Fitting a minibinder to a cytidylate kinase-like protein

The surface covered by this binder is a stretch of helices and connecting loops, where charged and polar side chains mix with hydrophobic patches and exposed backbone. It belongs to a cytidylate kinase-like family protein from Anaerobiospirillum, and an 85-residue minibinder meets it with its first and third helices.

Target sequence: MSNIVITISRQYGAAGREIAQKVAEKLGVNLYDRQLVHIAAAQLQIDQLDEAELLKLEKEVPPLGLNFTPFFSFGMRGEKPLNQQIFEAEAGVIARLARHESCVILGRCADFVLHNERNVLTVFIEASDKFRAERGVTSYQGKTLNDLKREDEKRALYYKHFTAQEFGDPLNYDLVVRSDKGTTDEIADSIVAYAKAFIK

Starting binder: MSERERRDEEEYDRITREIQRYNEKLVRGELSIEEARREAEELLRQLEELYRRTGDYAMKVLLKYKARSLRRWAREYIRRRRAAQ

Predicted starting complex, target first:
């Protein structure tokens, strides 16, 4: 029996992490998210940096102008910038995970990395502005809807930088789900059922 | 890849499949509390043995996360089984 891999991308505030965790629990598999940056760092032998530093380096896009001087890029002899190296190492880890185990992978452009794999279901989770605003208060330490949309813009820039695609475009995903249309448990059940039918 | 690295990779895959089967038994409620504890302990021993043997830093990190996840699965299952008694 082939592995079942589910990638979950989501709007900020759409309960995507909670749903991903429940999908992993129902399947008896691991959920991978921030662990991927630590595995990538170990492969690059830079694992002395903490998670916050690694995530920051991964997401940095140098200001225009500084990108064109070799003295401001990591790897001064024309080597790729560090954020690109981290992304590529993460992509390798994602590909390895998909070959070796069933799992749920949250974010990290995993939908893009695994797009052509036959054992993979790619899912995008979105929700109404009202749902997301309510969660900003309860789950994100009082962040406003505008704060959450600003975080989405950061995700979209990261995604576009590495994939050249638009974050949340339905053409990028096998399944697009509204998290405000049921409980997280009901939505997780639906994703699991779809994955089992889709991945033969 | 060296022959030893290939053998470590095969062992990693085997342990991973065994953990998946264990978790499936937990999802289906098929294990007693004692069985759940015993099977988890054996799998953790195998993870630790491979952890100590492998020279692959990425595999070490993966093994650590698998052990942490396995402990969480077993503990949560046992907690739920006790609450249901």
């Amino acid at each position: 029996m082939s592995n079942i891999v589910i990638t979950i991308s989501r709007q900020y505030g759409a309960a995507g992490r909670e749903i991903a965790q429940k999908v992993a629990e129902k399947l008896g598999v691991n959920l991978y998210d921030r662990q991927l940056v630590h595995i990538a760092a170990a492969q690059l032998q830079i694992d002395q940096l903490d998670e916050a530093e690694l995530l920051k380096l991964e997401k940095e896009v140098p200001p225009l102008g500084l990108n064109f001087t070799p003295f401001f890029s990591f790897g001064m002899r024309g080597e790729k910038p560090l954020n690109q190296q981290i992304f590529e190492a993460e992509a390798g880890v994602i590909a390895r995970l998909a070959r070796h185990e069933s799992c749920v992978i949250l974010g990290r452009c995993a939908d893009f990395v695994l797009h052509n794999e036959r054992n993979v279901l790619t899912v995008f989770i979105e929700a109404s502005d009202k749902f997301r605003a309510e969660r900003g208060v309860t789950s994100y330490q009082g962040k406003t809807l505008n704060d959450l949309k600003r975080e989405d813009e950061k995700r979209a820039l990261y995604y576009k930088h590495f994939t050249a695609q638009e974050f949340g475009d339905p053409l990028n995903y096998d399944l697009v789900v509204r998290s405000d249309k049921g409980t997280t448990d009901e939505i997780a059940d639906s994703i699991v059922a779809y994955a089992k039918a889709f991945i033969k | 890849m060296s022959e030893r690295e290939r053998r470590d990779e095969e062992e990693y895959d085997r342990i991973t499949r065994e953990i998946q089967r264990y978790n499936e038994k937990l999802v289906r409620g098929e294990l007693s509390i004692e069985e759940a504890r015993r099977e988890a302990e054996e799998l953790l021993r195998q993870l630790e043995e491979l952890y100590r043997r492998t020279g692959d830093y990425a595999m070490k990190v993966l093994l650590k996360y698998k052990a942490r996840s396995l402990r969480r699965w077993a503990r949560e299952y046992i907690r739920r089984r006790r609450a249901a008694q």

All structures here are predictions, and effects on binding are computed from them, not measured. Each trial edits the template, meaning the best binder so far, and is compared with it.

What happens with D13E in the first helix and S69T in the third? Predicted binding is greatly reduced. In the template, binder D13 hydrogen-bonds to target H100, and binder S69 to target N30. Each edit adds just one carbon, yet the variant cannot be placed reliably, leaving the cause unclear.

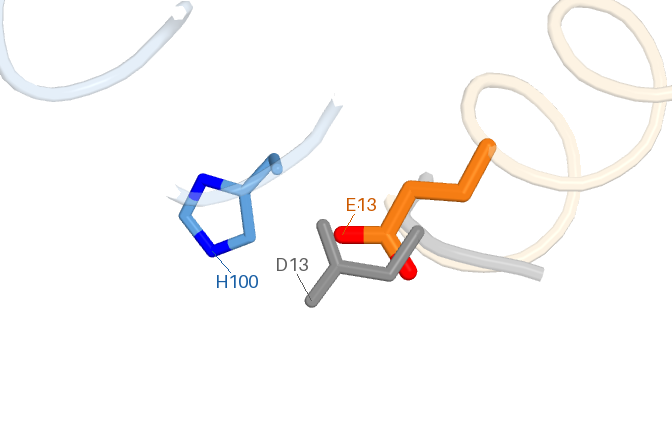
D13E beside target H100, with the old side chain in gray, the new one in orange and target residues in blue. These views use one predicted model apiece and draw its polar contacts as dashes; the text counts only contacts that most of the models share.

How does L62Q, in the third helix, fare? Predicted binding is essentially unchanged, and the template stays. Glutamine rests against target I39 as leucine did, although binder E9 loses its salt bridge to target R96. This spot seems to tolerate a neutral polar side chain.

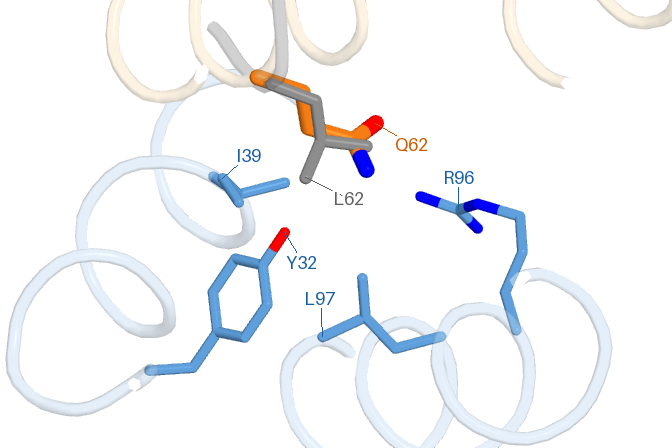
L62Q with target Y32, I39, R96 and L97.

What about E9V with V61I? The pair is predicted to diminish binding. Isoleucine keeps the contact with target I39, but valine at binder position 9 only grazes target R96 and cannot form a salt bridge. That loss may contribute, though the same bridge vanished in the previous trial at no evident cost.

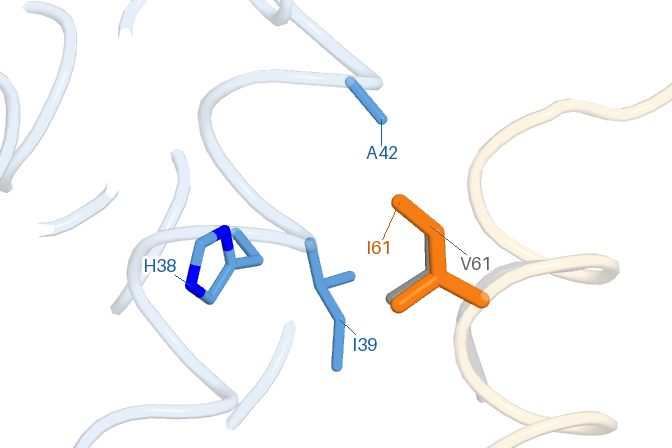
V61I with target H38, I39 and A42.

Where do T16S, M59L and Y65P lead? Predicted binding falls sharply, and no dependable complex emerges. Binder T16 had rested on target E101 and binder Y65 on target Q35, while binder M59 only brushed target R96. Proline disrupts helices, making it a plausible but unproven culprit.

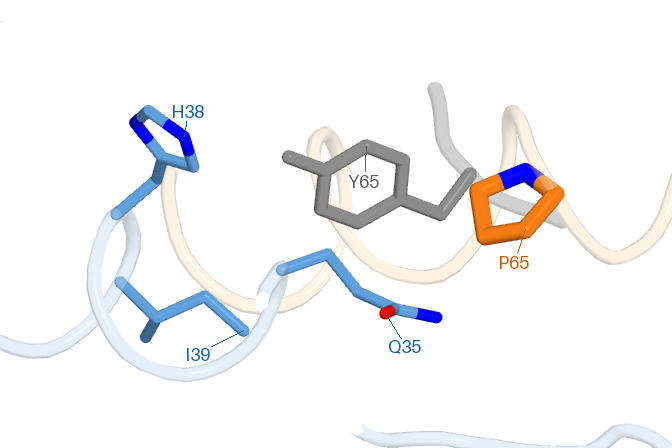
Y65P with target Q35, H38 and I39.

What does V27L do in the first helix? Predicted binding is improved, and this becomes the template. Valine only skimmed target E25, K26 and G28, whereas the longer leucine settles against the target's own L27, suggesting that its reach suits this hydrophobic spot. Elsewhere, binder Y12 gains a hydrogen bond to target E101, and binder D56 a salt bridge to target R96.

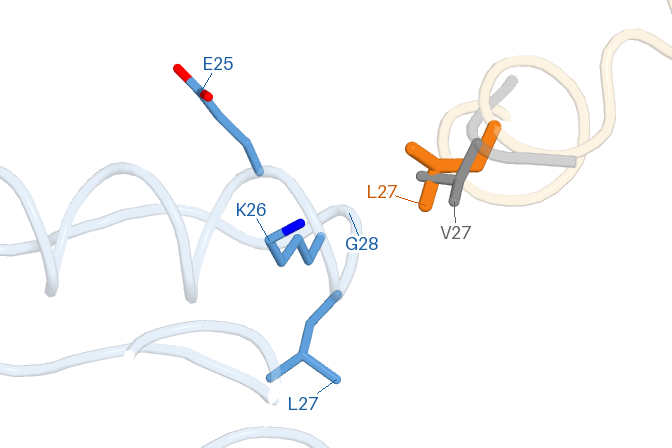
V27L with target E25, K26, L27 and G28.

How do D56L, A58S and M59F play out, around the start of the third helix? They are predicted to diminish binding severely, with no credible placement for the binder. All three original residues lay near target R96, but only binder D56 engaged it firmly. Leucine cannot replace that charge pairing, which may be part of the problem.

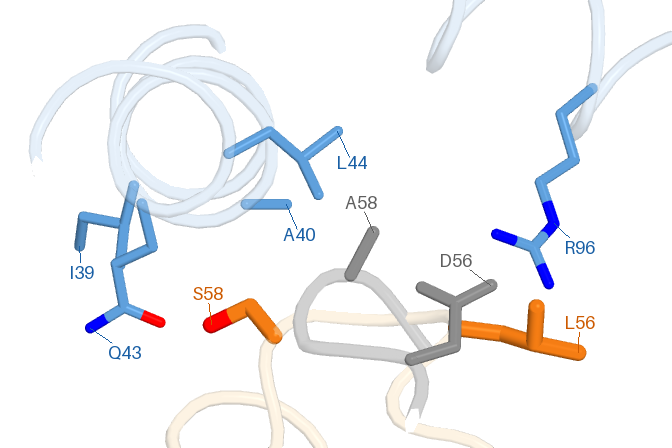
A58S and D56L, laid onto the template's pose, with target I39, A40, Q43, L44 and R96.

What comes of L27V, A58I and Y65Q? Predicted binding is much reduced. The new isoleucine reaches target L44, V93 and R96, and the glutamine meets target Y32 and L36, where the original residues made little contact. Valine, however, gives up the contact with target L27. That reversal probably costs something, and the added contacts do not rescue the variant.

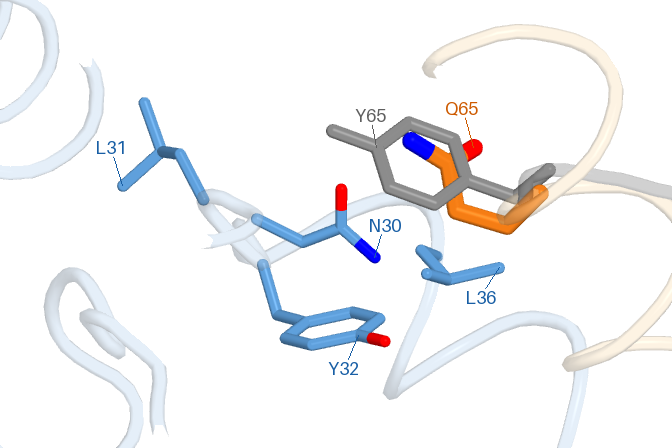
Y65Q with target N30, L31, Y32 and L36.

And D56Y with S69D? Predicted binding again drops steeply. Tyrosine loses the salt bridge to target R96 and finds no lasting partner. Aspartate preserves the hydrogen bond to target N30 but brings a negative charge into the interface, so either edit could be responsible.

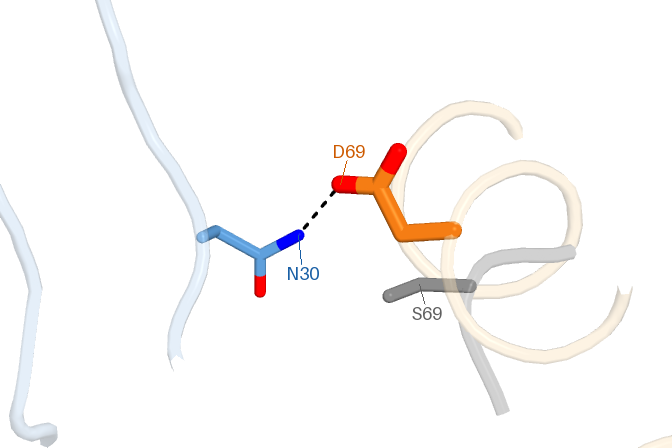
S69D beside target N30.

What if the first helix takes E9D, D13N and L27Y? Predicted binding is heavily reduced, and the binder's position becomes uncertain. The edits shorten the partner of target R96, neutralize the partner of target H100 and put a bulky ring where leucine met target L27. Their effects cannot be separated.

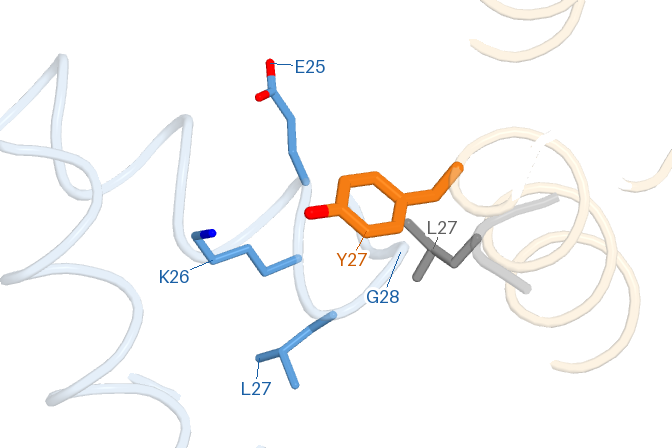
L27Y with target E25, K26, L27 and G28.

How about L27K and L62E? Together they are predicted to diminish binding greatly, again without a trustworthy pose. In this template, the two binder leucines lie against target L27 and Y32, respectively. Both become charged, and the cost of shielding those charges from water may explain the loss.

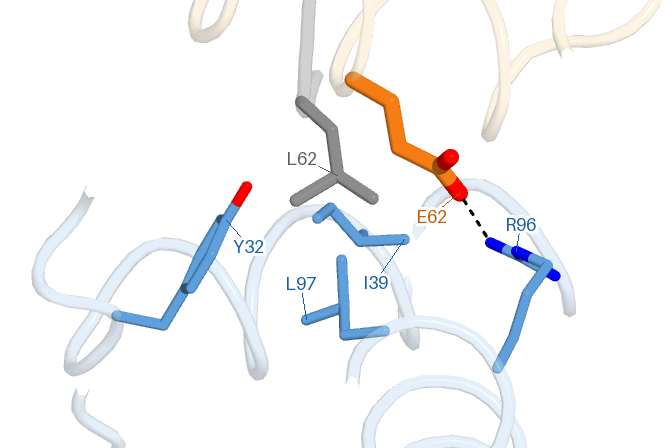
L62E with target Y32, I39, R96 and L97.

What does N23F do in the first helix? Predicted binding is reduced. Asparagine both touched target G28 and hydrogen-bonded to its backbone. Phenylalanine keeps only the touch, and binder Y12 also loses its bond to target E101. The exposed backbone here appears to prefer a polar partner.

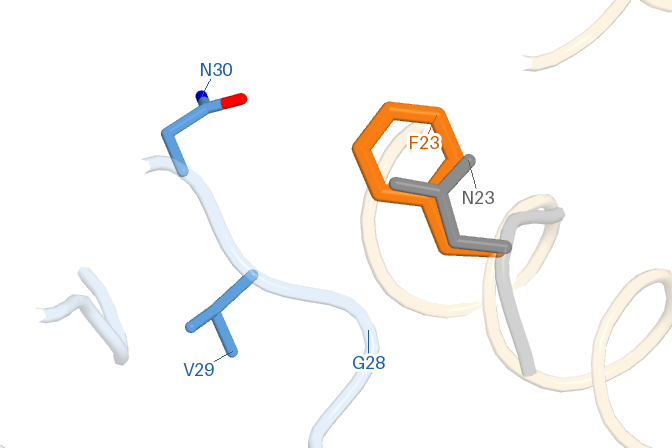
N23F with target G28, V29 and N30.

What follows from E24Q, Y57R and Y65E? Predicted binding is greatly improved, and all three enter the template. None of the outgoing residues had a stable contact there. Now binder Q24 hydrogen-bonds to the backbone of target L27, binder R57 forms a salt bridge with target D47, and binder E65 lies against target Q35 and hydrogen-bonds to it.

These matched polar pairs plausibly outweigh the loss of binder Y12's bond to target E101 and binder D56's bridge to target R96, though no single edit can take the credit.

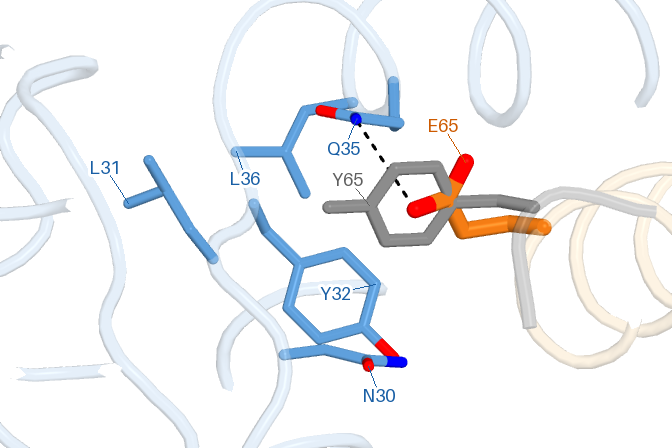
Y65E with target N30, L31, Y32, Q35 and L36.

How do A58M and W73K fare in the third helix? This combination is predicted to diminish binding. Methionine extends beyond target Q43 to V93 and R96. Lysine bonds to the backbone of target V29 but gives up tryptophan's broad contact with target E25 and G28. Binder Q20 and L27 also lose their holds, so local gains seem to come at the first helix's expense.

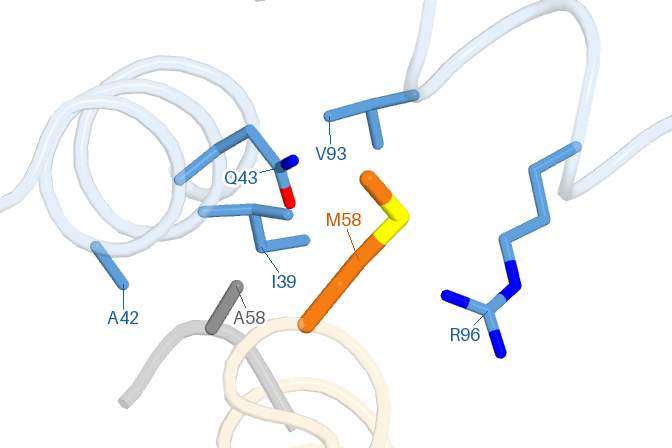
A58M with target I39, A42, Q43, V93 and R96.

What about S69T with W73Y? The pair is predicted to boost binding and is carried forward. Threonine keeps the hydrogen bond to target N30 and adds close contact. Tyrosine covers target E25 and G28 as tryptophan did, while also hydrogen-bonding to the backbone of target A24, E25 and V29. A ring tipped with a hydroxyl seems well suited to this helix end, although neither edit is tested alone.

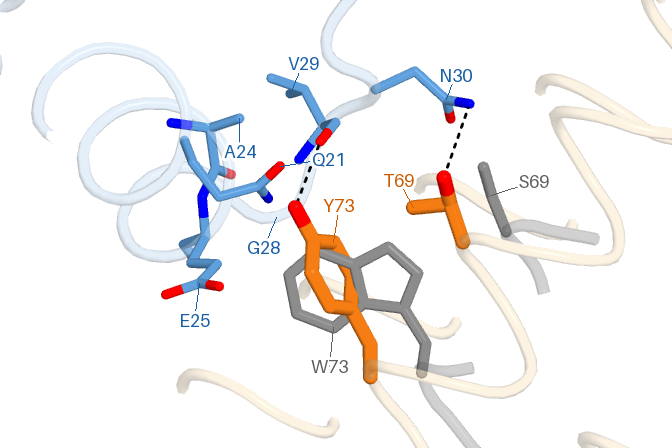
W73Y and S69T with target Q21, A24, E25, G28, V29 and N30.

What happens with E65Y, T69S and Y73R? Predicted binding is far weaker. Tyrosine at binder position 65 touches target Q35 and I39 but lacks glutamate's hydrogen bond, and serine loses the snug fit against target N30. Arginine still reaches target G28 and V29, but drops the backbone bonds to target A24 and E25. These losses probably add up.

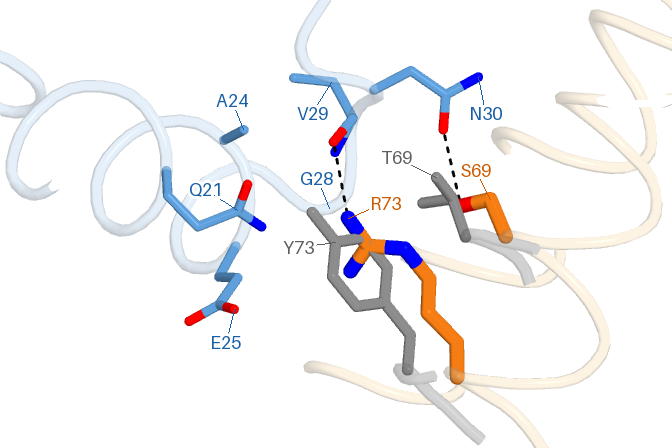
Y73R and T69S with target Q21, A24, E25, G28, V29 and N30.

Where do Q20H and E65F lead? Predicted binding is reduced. Histidine loses glutamine's contact with target E101 and its bond to the backbone of target S102. Phenylalanine spreads across target N30, L31, Y32 and Q35 but cannot hydrogen-bond. Wider coverage apparently fails to repay the lost polar pairings.

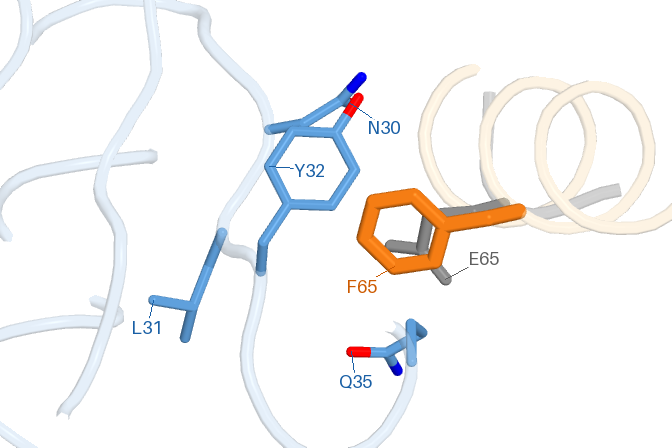
E65F with target N30, L31, Y32 and Q35.

What do A58Y and Y73R do together? They are predicted to diminish binding. Where alanine made only light contact, tyrosine meets target A40, L44, V93 and R96. Arginine bonds to the backbone of target A24 and V29 and forms a salt bridge with target E25. But the binder shifts, its Q20 and L27 lose contacts, and its D56 approaches the like-charged target D47. Bulk at binder position 58 may be levering it out of place.

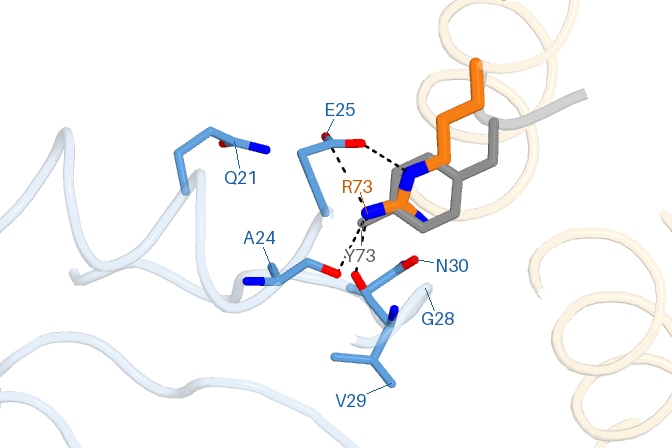
Y73R with target Q21, A24, E25, G28, V29 and N30.

The best design overall carries E24Q, V27L, Y57R, Y65E, S69T and W73Y. Its modelled interface is confident, and its predicted binding is greatly improved over the start.

Final binder: MSERERRDEEEYDRITREIQRYNQKLLRGELSIEEARREAEELLRQLEELYRRTGDRAMKVLLKEKARTLRRYAREYIRRRRAAQ

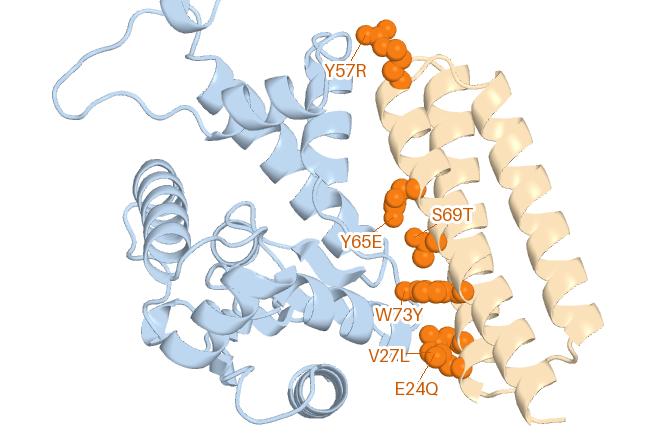
The final complex, with the target in pale blue, the binder in pale orange and side chains that differ from the start as orange spheres.

For this target, the predictions favor hydrogen-bonding side chains facing exposed backbone: binder Q20 at target S102, N23 at target G28, Q24 at target L27, and Y73 at target A24, E25 and V29. They also favor polar partners for polar side chains, with binder E65 at target Q35 and T69 at target N30. Opposite charges complete the pattern, pairing binder D13, R57, K66 and R72 with target R96, D47, E101 and E25, respectively.

The hydrophobic needs look modest: leucine at binder position 27 against target L27, and medium-sized, uncharged side chains at binder positions 61 and 62 over target I39. The predictions argue against phenylalanine at binder position 23 and, less directly because the edits came in groups, against bulk at 58, rings at 65, charges at 27 and 62, long basic side chains at 73 and proline within the third helix.